The surface covered by this nanobody was made mostly of β-strands, with hydrophobic side chains lying among acidic and basic ones. It belonged to the large ribosomal subunit protein bL33m from Neoptera.

Target sequence: MFLTNVLLKKAKSKMIMVLMESVVSGHQCMKIRERLADKLEFIRFDPYIQQDSLYKERKKIRSIKSS

Starting nanobody: QVQLVESGGGLVQAGGSLRLSCAASGRTSSIEVMGWFRQAPGKEREIVGAIRWDSGFTYYADSVRGRVTISRDYAQNTVYLQMNSLKPEDTAVYYCAASERPGEFPVGLPEFYDYWGQGTQVTVSS

Predicted structure:
């Protein structure tokens, strides 16, 4: 394994699948993000309460191939 | 085109309160989310909180949760940031930002905001 190749690919990170969870209802969904990116927080419609809610990242599910 | 102008910054003692305003003008009907960010010297710009324009849903960063409130004046196209129990670490330039992106919104990511104000300085003395 060449260290130079690892350094040249340093800016390209692998993708991971993460579990997102509503802070209100516990409704879960999955998102894909770059492994080295900051943890996700987003606003989306929460079907359990029928209104917008904040979703926070709860855990990493698996690593996946970067596309 | 949307223009954002912040006001209300200034010097305040620790434990004090301050209310920032962000007036939007231009094509304001396209705004889906408005947010407040701050940048302290030598640090990266970070989210303080945001509001979904239509629903009124509010988000607050953990570092300020319980101490800030975001509200809107629909008629004036203005968003307010009420800050209470201010600490010296709240010292920063505060920026108003707006996004036209509908649907799911990654609220803490500055690259998802289309318009930015010039900023207003808030200084909290000990």
């Amino acid at each position: 394994m060449f260290l130079t190749n690892v350094l040249l690919k340093k800016a390209k990170s692998k993708m991971i699948m993460v579990l997102m969870e509503s802070v209100v209802s516990g409704h879960q969904c999955m998102k894909i993000r770059e492994r080295l990116a900051d943890k996700l927080e987003f606003i989306r419609f929460d079907p359990y309460i029928q209104q917008d809610s904040l979703y926070k990242e709860r855990k990493k599910i698996r690593s996946i191939k970067s596309s | 085109q949307v223009q954002l102008v912040e006001s209300g910054g200034g010097l305040v003692q620790a434990g004090g309160s301050l209310r920032l305003s962000c007036a939007a003008s231009g094509r304001t009907s396209s705004i889906e989310v408005m947010g407040w960010f701050r940048q302290a010297p030598g640090k990266e710009r970070e989210i303080v909180g945001a509001i979904r324009w239509d629903s009124g849903f509010t988000y607050y960063a953990d570092s300020v949760r319980g101490r800030v409130t975001i509200s809107r004046d629909y008629a004036q196209n203005t968003v307010y940031l009420q800050m209470n129990s201010l600490k010296p670490e709240d010292t920063a330039v505060y920026y108003c930002a707006a996004s036209e992106r509908p649907g799911e919104f990654p609220v803490g990511l500055p690259e998802f905001y289309d318009y930015w104000g010039q900023g207003t300085q808030v200084t909290v003395s000990s």

Every structure and every effect on binding came from computational prediction, and none was measured. Residues are numbered sequentially along each chain, without an antibody numbering scheme. Each variant was made by swapping binder residues in the parent, the best design up to that point.

Carrying aspartate in place of Glu104 and leucine in place of Pro110, both in CDR3, the binder formed a stronger predicted interaction than the starting design, which had no reliable pose. Asp104 formed salt bridges with target Lys31 and Arg44 and lay against target Phe42, whereas Leu110 made no lasting contact. An acid between two basic side chains was a plausible anchor, although the swaps were not tested separately. This variant became the parent.

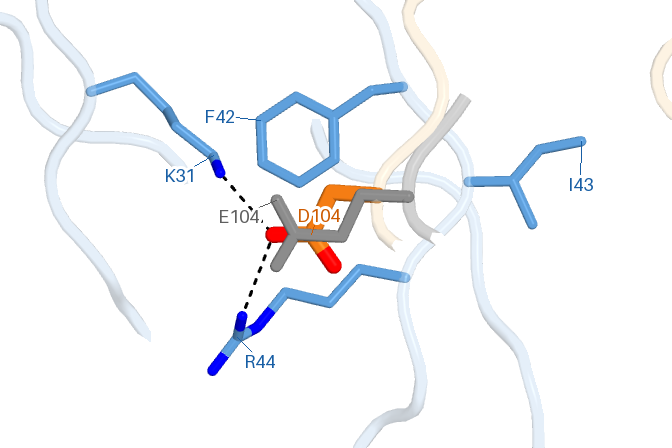
Aspartate in place of Glu104 near target Lys31, Phe42 and Arg44, with the old side chain gray, the new one orange and target residues blue. Dashes in these pictures mark polar contacts in a single prediction; the description keeps to bonds found in a majority of the models.

With tryptophan in place of Asp104 and tyrosine in place of Pro106, the binder showed a large loss in predicted affinity. It could no longer be placed reliably. Pro106 had only grazed target Glu41 and Phe42, so the likelier cause was the removal of the carboxylate that made the salt bridges.

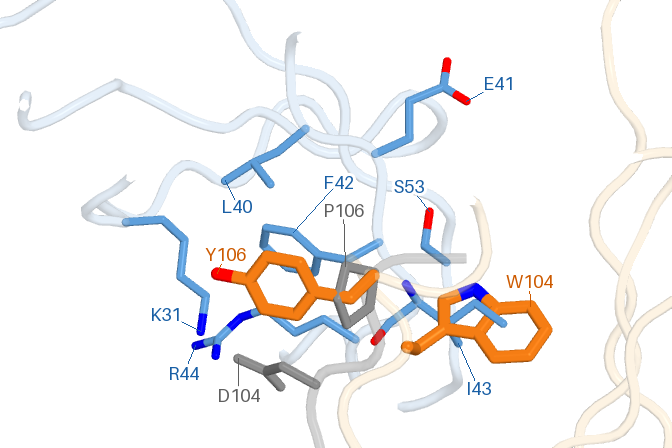
Trp104 and Tyr106 overlaid on the parent's pose, near target Lys31, Phe42 and Arg44.

The predicted effect of histidine in place of both Phe57 and Val107 was a large reduction in binding. Phe57, in CDR2, had rested on target Ile43, Asp52, Ser53 and Leu54. Val107 had touched target Ile43 and Glu41, with a backbone hydrogen bond to the latter. No dependable pose remained, perhaps because polar imidazoles made poor cover for the isoleucine.

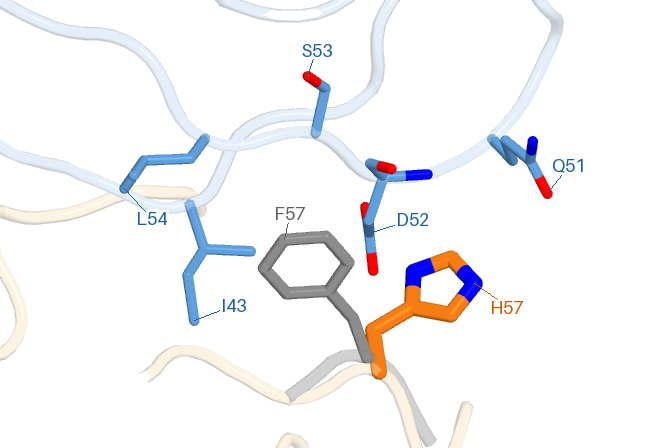
Histidine in place of Phe57, overlaid on the parent's pose near target Ile43, Asp52 and Leu54.

Carrying lysine in place of Tyr59 and tyrosine in place of both Phe105 and Pro106, the binder formed a far weaker modelled interaction than the parent. Tyr59, in CDR2, had hydrogen-bonded to target Glu41 and leaned on target Leu54, while Phe105 had paired its backbone with target Ile43. Lysine might have complemented the glutamate, but the variant had no settled pose, and blame could not be apportioned.

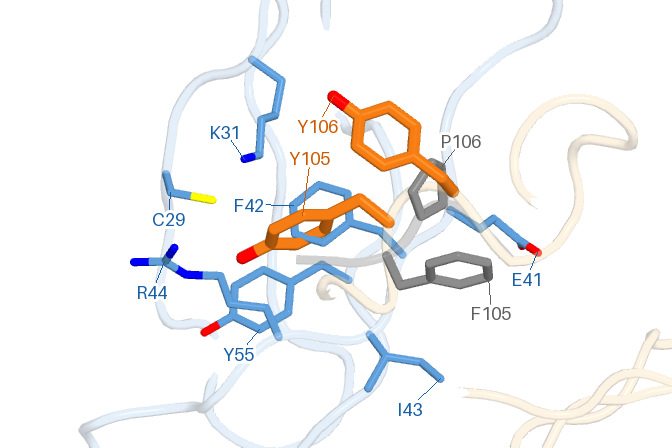
Tyr105 and Tyr106 overlaid on the parent's pose, near target Glu41, Phe42 and Ile43.

After aspartate was put in place of Ser55 and serine in place of Asp104, computed affinity fell steeply. The pose became uncertain. Ser55, in CDR2, had hydrogen-bonded to target Asp52, which could repel a new acid, and serine at 104 could not sustain salt bridges.

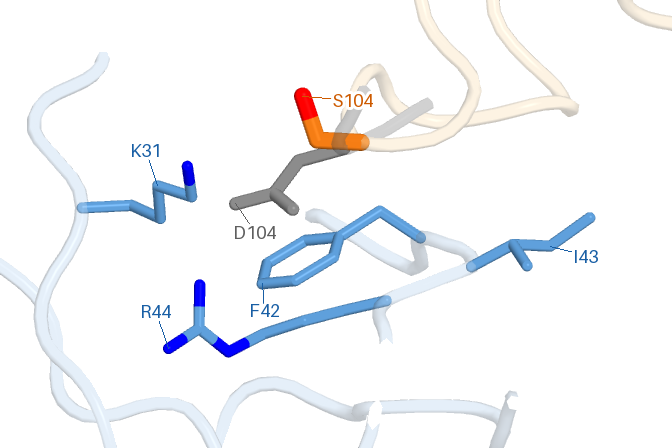
Serine in place of Asp104, overlaid on the parent's pose near target Lys31 and Arg44.

The predicted effect of lysine in place of Ser55 and isoleucine in place of both Phe105 and Pro106 was roughly neutral. Ile105 kept the backbone bond to target Ile43 and added packing against it, while Ile106 only brushed the target. The hydrogen bonds from position 55 to target Asp52 and from Val107 to target Glu41 disappeared. Gains and losses may have cancelled, and the parent was retained.

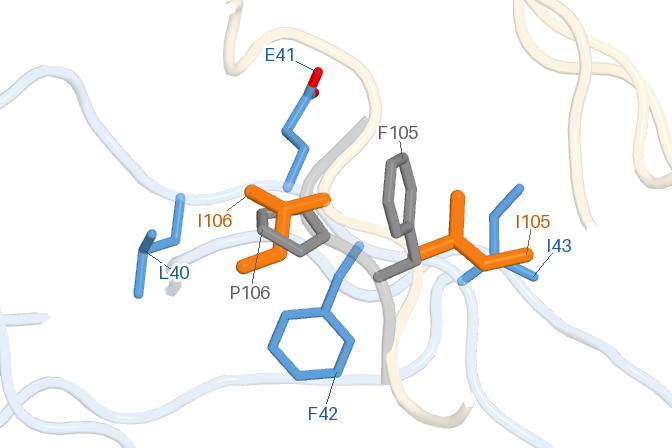
Isoleucine in place of Phe105 and Pro106, near target Leu40, Phe42 and Ile43.

Carrying tryptophan in place of Phe57 and asparagine in place of Asp104, the binder was predicted to interact far more weakly. No clear pose emerged. Asparagine kept the shape of aspartate without the charge that suited target Lys31 and Arg44, though the larger ring at 57 may also have fitted poorly.

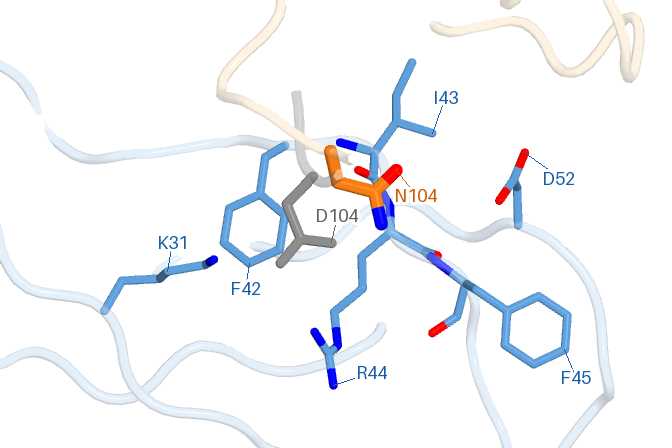
Asparagine in place of Asp104, overlaid on the parent's pose near target Lys31, Phe42 and Arg44.

With tyrosine in place of both Arg52 and Pro106, and asparagine in place of Val107, the binder showed a large loss in expected affinity. Its placement was unresolved. The swaps removed the charge with which Arg52, in CDR2, had formed a salt bridge to target Asp52, and the hydrophobic side chain that Val107 had offered target Ile43. Either could have mattered.

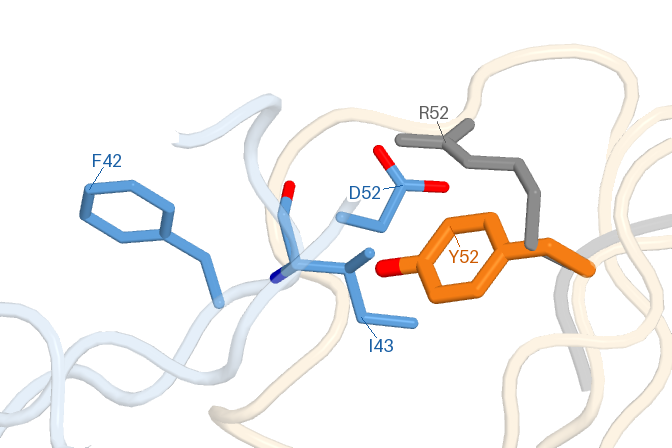
Tyrosine in place of Arg52, overlaid on the parent's pose near target Ile43 and Asp52.

The computed effect of leucine in place of Asp104, arginine in place of Pro106 and isoleucine in place of Val107 was a severe reduction in binding. No trustworthy pose was found. CDR3 had lost an acid and gained a base near target Lys31 and Arg44, probably an electrostatic mismatch.

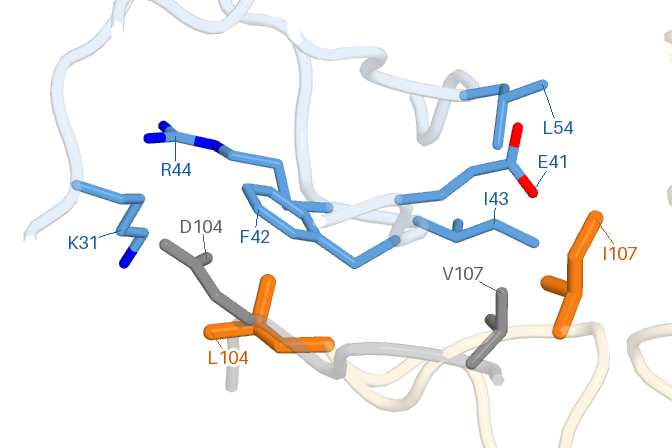
Leucine in place of Asp104 and isoleucine in place of Val107, near target Lys31, Glu41 and Arg44.

Carrying valine in place of Phe105 and tyrosine in place of Pro106, the binder formed a far stronger predicted interaction than the parent. Val105 kept the backbone bond to target Ile43 and also nestled against it, as isoleucine had; both are β-branched and favor an extended backbone. Where proline had made only glancing contact, Tyr106 lay against target Phe42 and hydrogen-bonded to target Lys31. These gains apparently outweighed losing the contact of Phe57 with target Leu54 and the backbone bond of Val107 to target Glu41. The earlier failures containing Tyr106 therefore probably arose from its companion swaps. This variant became the parent.

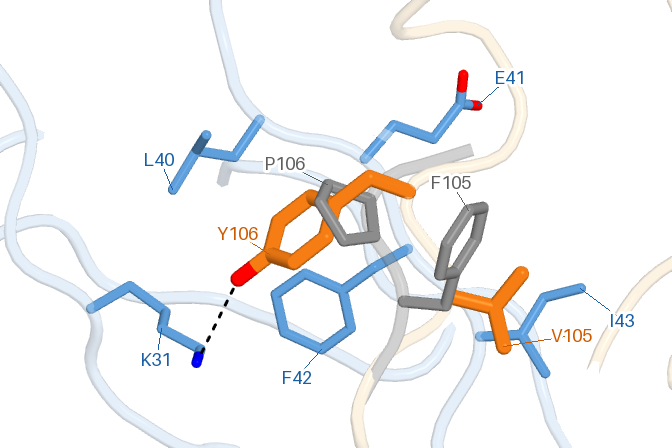
Valine in place of Phe105 and tyrosine in place of Pro106, near target Lys31, Phe42 and Ile43.

After proline was put in place of both Ser55 and Gly103, predicted affinity dropped sharply. The binder had no reliable pose. Proline lacked the hydroxyl that Ser55 could offer target Asp52, and although Gly103 had scarcely reached target Ile43, its flexibility may have helped shape CDR3.

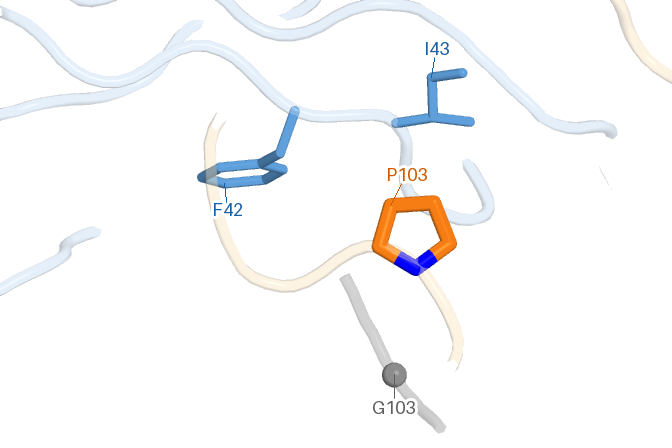
Proline in place of Gly103, overlaid on the parent's pose near target Phe42 and Ile43.

The modelled effect of tyrosine in place of Arg52 and methionine in place of Val105 was a large reduction in binding. Once more, losing the salt bridge to target Asp52 coincided with an uncertain pose, although the long, unbranched methionine may also have suited target Ile43 less well than valine.

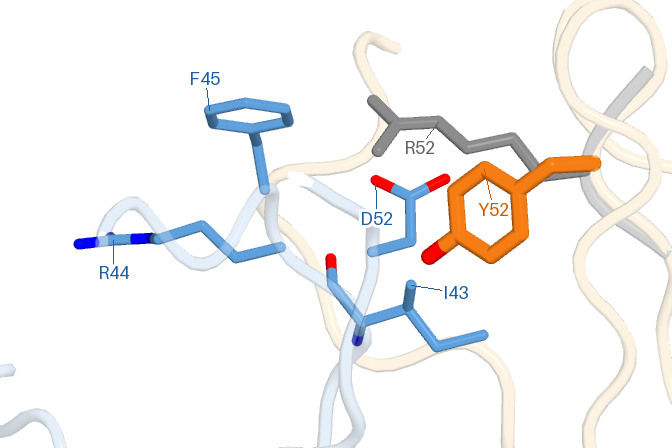
Tyrosine in place of Arg52, overlaid on the parent's pose near target Phe45 and Asp52.

Carrying glutamine in place of Glu32 and alanine in place of Val33 in CDR1, with serine in place of Asp54 in CDR2, the binder formed a stronger computed interaction. None of these positions touched the target consistently before or after, so their own contacts did not explain the gain. Elsewhere, Arg52 now packed against target Asp52, Tyr106 reached target Leu40, and Val107 regained its backbone bond to target Glu41. The loops may have settled differently. All three swaps passed into the new parent.

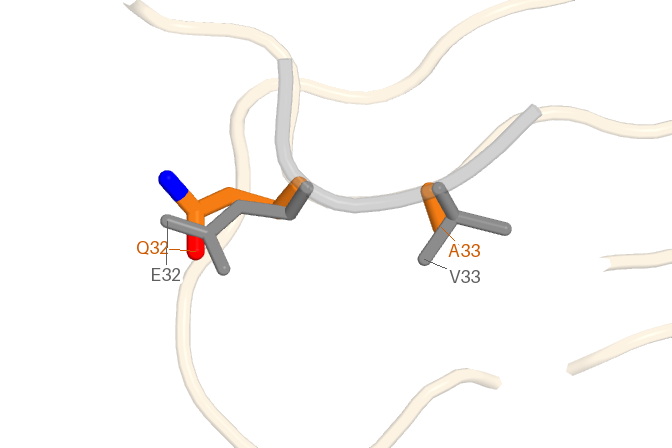
Glutamine in place of Glu32 and alanine in place of Val33, with no target residue near enough to draw.

With glutamate in place of both Gln32 and Asp104, and leucine in place of Tyr106, the binder showed a loss in predicted affinity. The longer Glu104 kept the salt bridge to target Lys31 but lost that to target Arg44. Leu106 still met target Phe42, but gave up the hydrogen bond to target Lys31 and the contact with target Leu40. Position 32 still had no lasting contact.

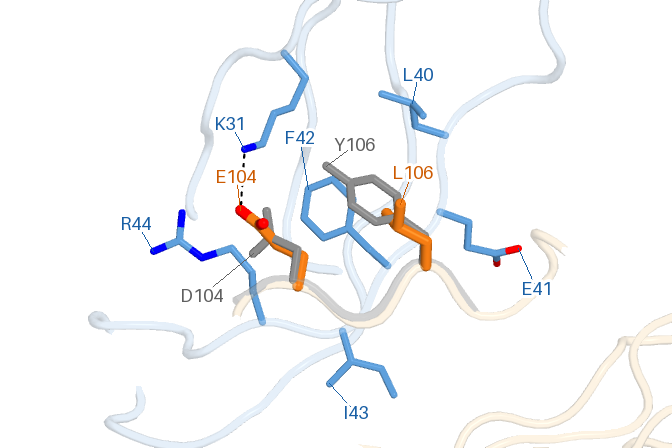
Glutamate in place of Asp104 and leucine in place of Tyr106, near target Lys31, Phe42 and Arg44.

The expected effect of arginine in place of Ser55, phenylalanine in place of Tyr59 and tyrosine in place of Val105 was a steep reduction in binding. No dependable pose remained. The hydroxyls facing target Asp52 and Glu41 were gone, and positions 55 and 105 had grown much bulkier, any of which could have contributed.

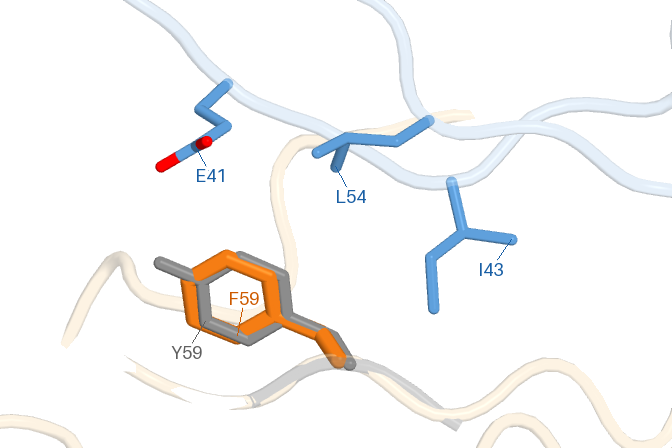
Phenylalanine in place of Tyr59, overlaid on the parent's pose near target Glu41 and Leu54.

Carrying leucine in place of Phe57 and arginine in place of Tyr59, the binder formed a far weaker predicted interaction. Leu57 touched the same residues as phenylalanine had. Arg59 traded a hydrogen bond to target Glu41 for a salt bridge, but came close to the like charge of target Lys56. Arg52 and Ser55 gained some packing, while Val105 lost its packing against target Ile43 and Val107 against target Glu41. Repulsion and a looser CDR3 may have outweighed the new ion pair.

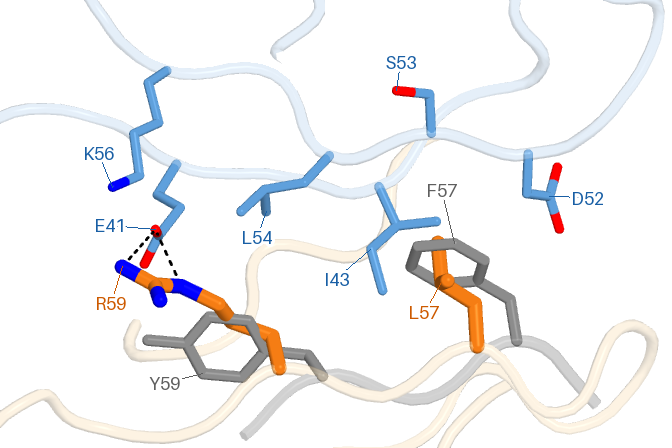
Leucine in place of Phe57 and arginine in place of Tyr59, near target Glu41, Ile43 and Lys56.

After proline was put in place of Tyr106 and glutamate in place of Asp114, modelled affinity declined. Proline again only skimmed the surface, forfeiting the hydrogen bond to target Lys31 and the packing against target Leu40 and Phe42, although Arg52 gained contact with target Ile43. Position 114, in CDR3, had no persistent contact in either form, making tyrosine's loss the likelier cause.

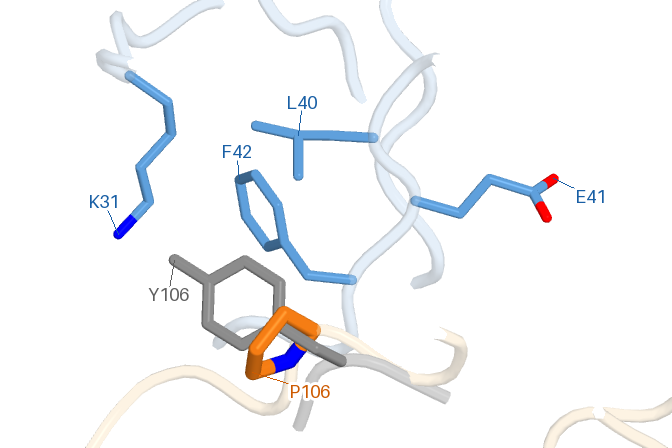
Proline in place of Tyr106, near target Lys31, Leu40 and Phe42.

The predicted effect of valine in place of Arg52, aspartate in place of Tyr59 and glutamate in place of Tyr106 was a large reduction in binding. The pose was unresolved, plausibly because the variant shed the salt bridge to target Asp52 and both aromatic rings, while putting an acid where target Glu41 had been.

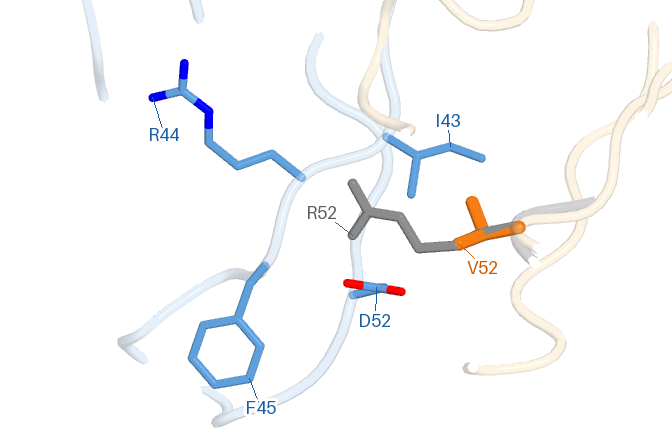
Valine in place of Arg52, overlaid on the parent's pose near target Ile43 and Asp52.

The best design carried Gln32, Ala33, Ser54, Asp104, Val105, Tyr106 and Leu110. It had a confidently modelled interface and was predicted to bind far better than the starting nanobody.

Its sequence: QVQLVESGGGLVQAGGSLRLSCAASGRTSSIQAMGWFRQAPGKEREIVGAIRWSSGFTYYADSVRGRVTISRDYAQNTVYLQMNSLKPEDTAVYYCAASERPGDVYVGLLEFYDYWGQGTQVTVSS

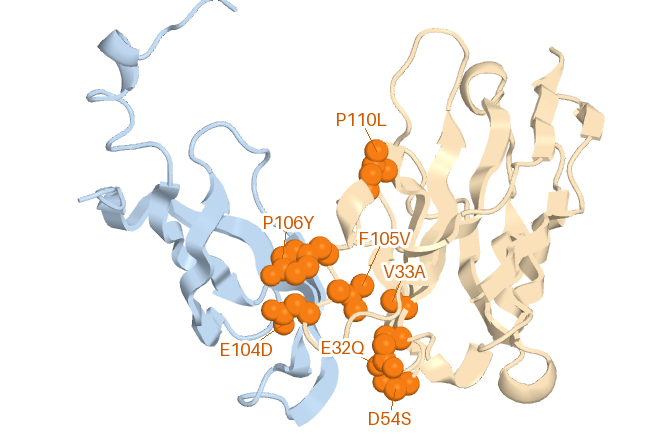
The whole final complex, with the target pale blue, the binder pale orange and side chains that differ from the start as orange spheres.

The predictions favored a binder whose CDR3 paired its backbone with the target strand at Glu41 and Ile43. They preferred aspartate at 104 between target Lys31 and Arg44, compact β-branched residues at 105 and 107 against target Ile43, and tyrosine at 106 to cover target Leu40 and Phe42 while hydrogen-bonding to target Lys31. In CDR2 they favored Arg52 and Ser55 facing target Asp52, Phe57 over target Ile43, and Tyr59 at target Glu41 and Leu54. Variants fared poorly when they removed the charge at 104 or 52, put polar residues at 107 or charged ones at 59, or replaced Phe57, although each of these lessons rested on swaps made in combination.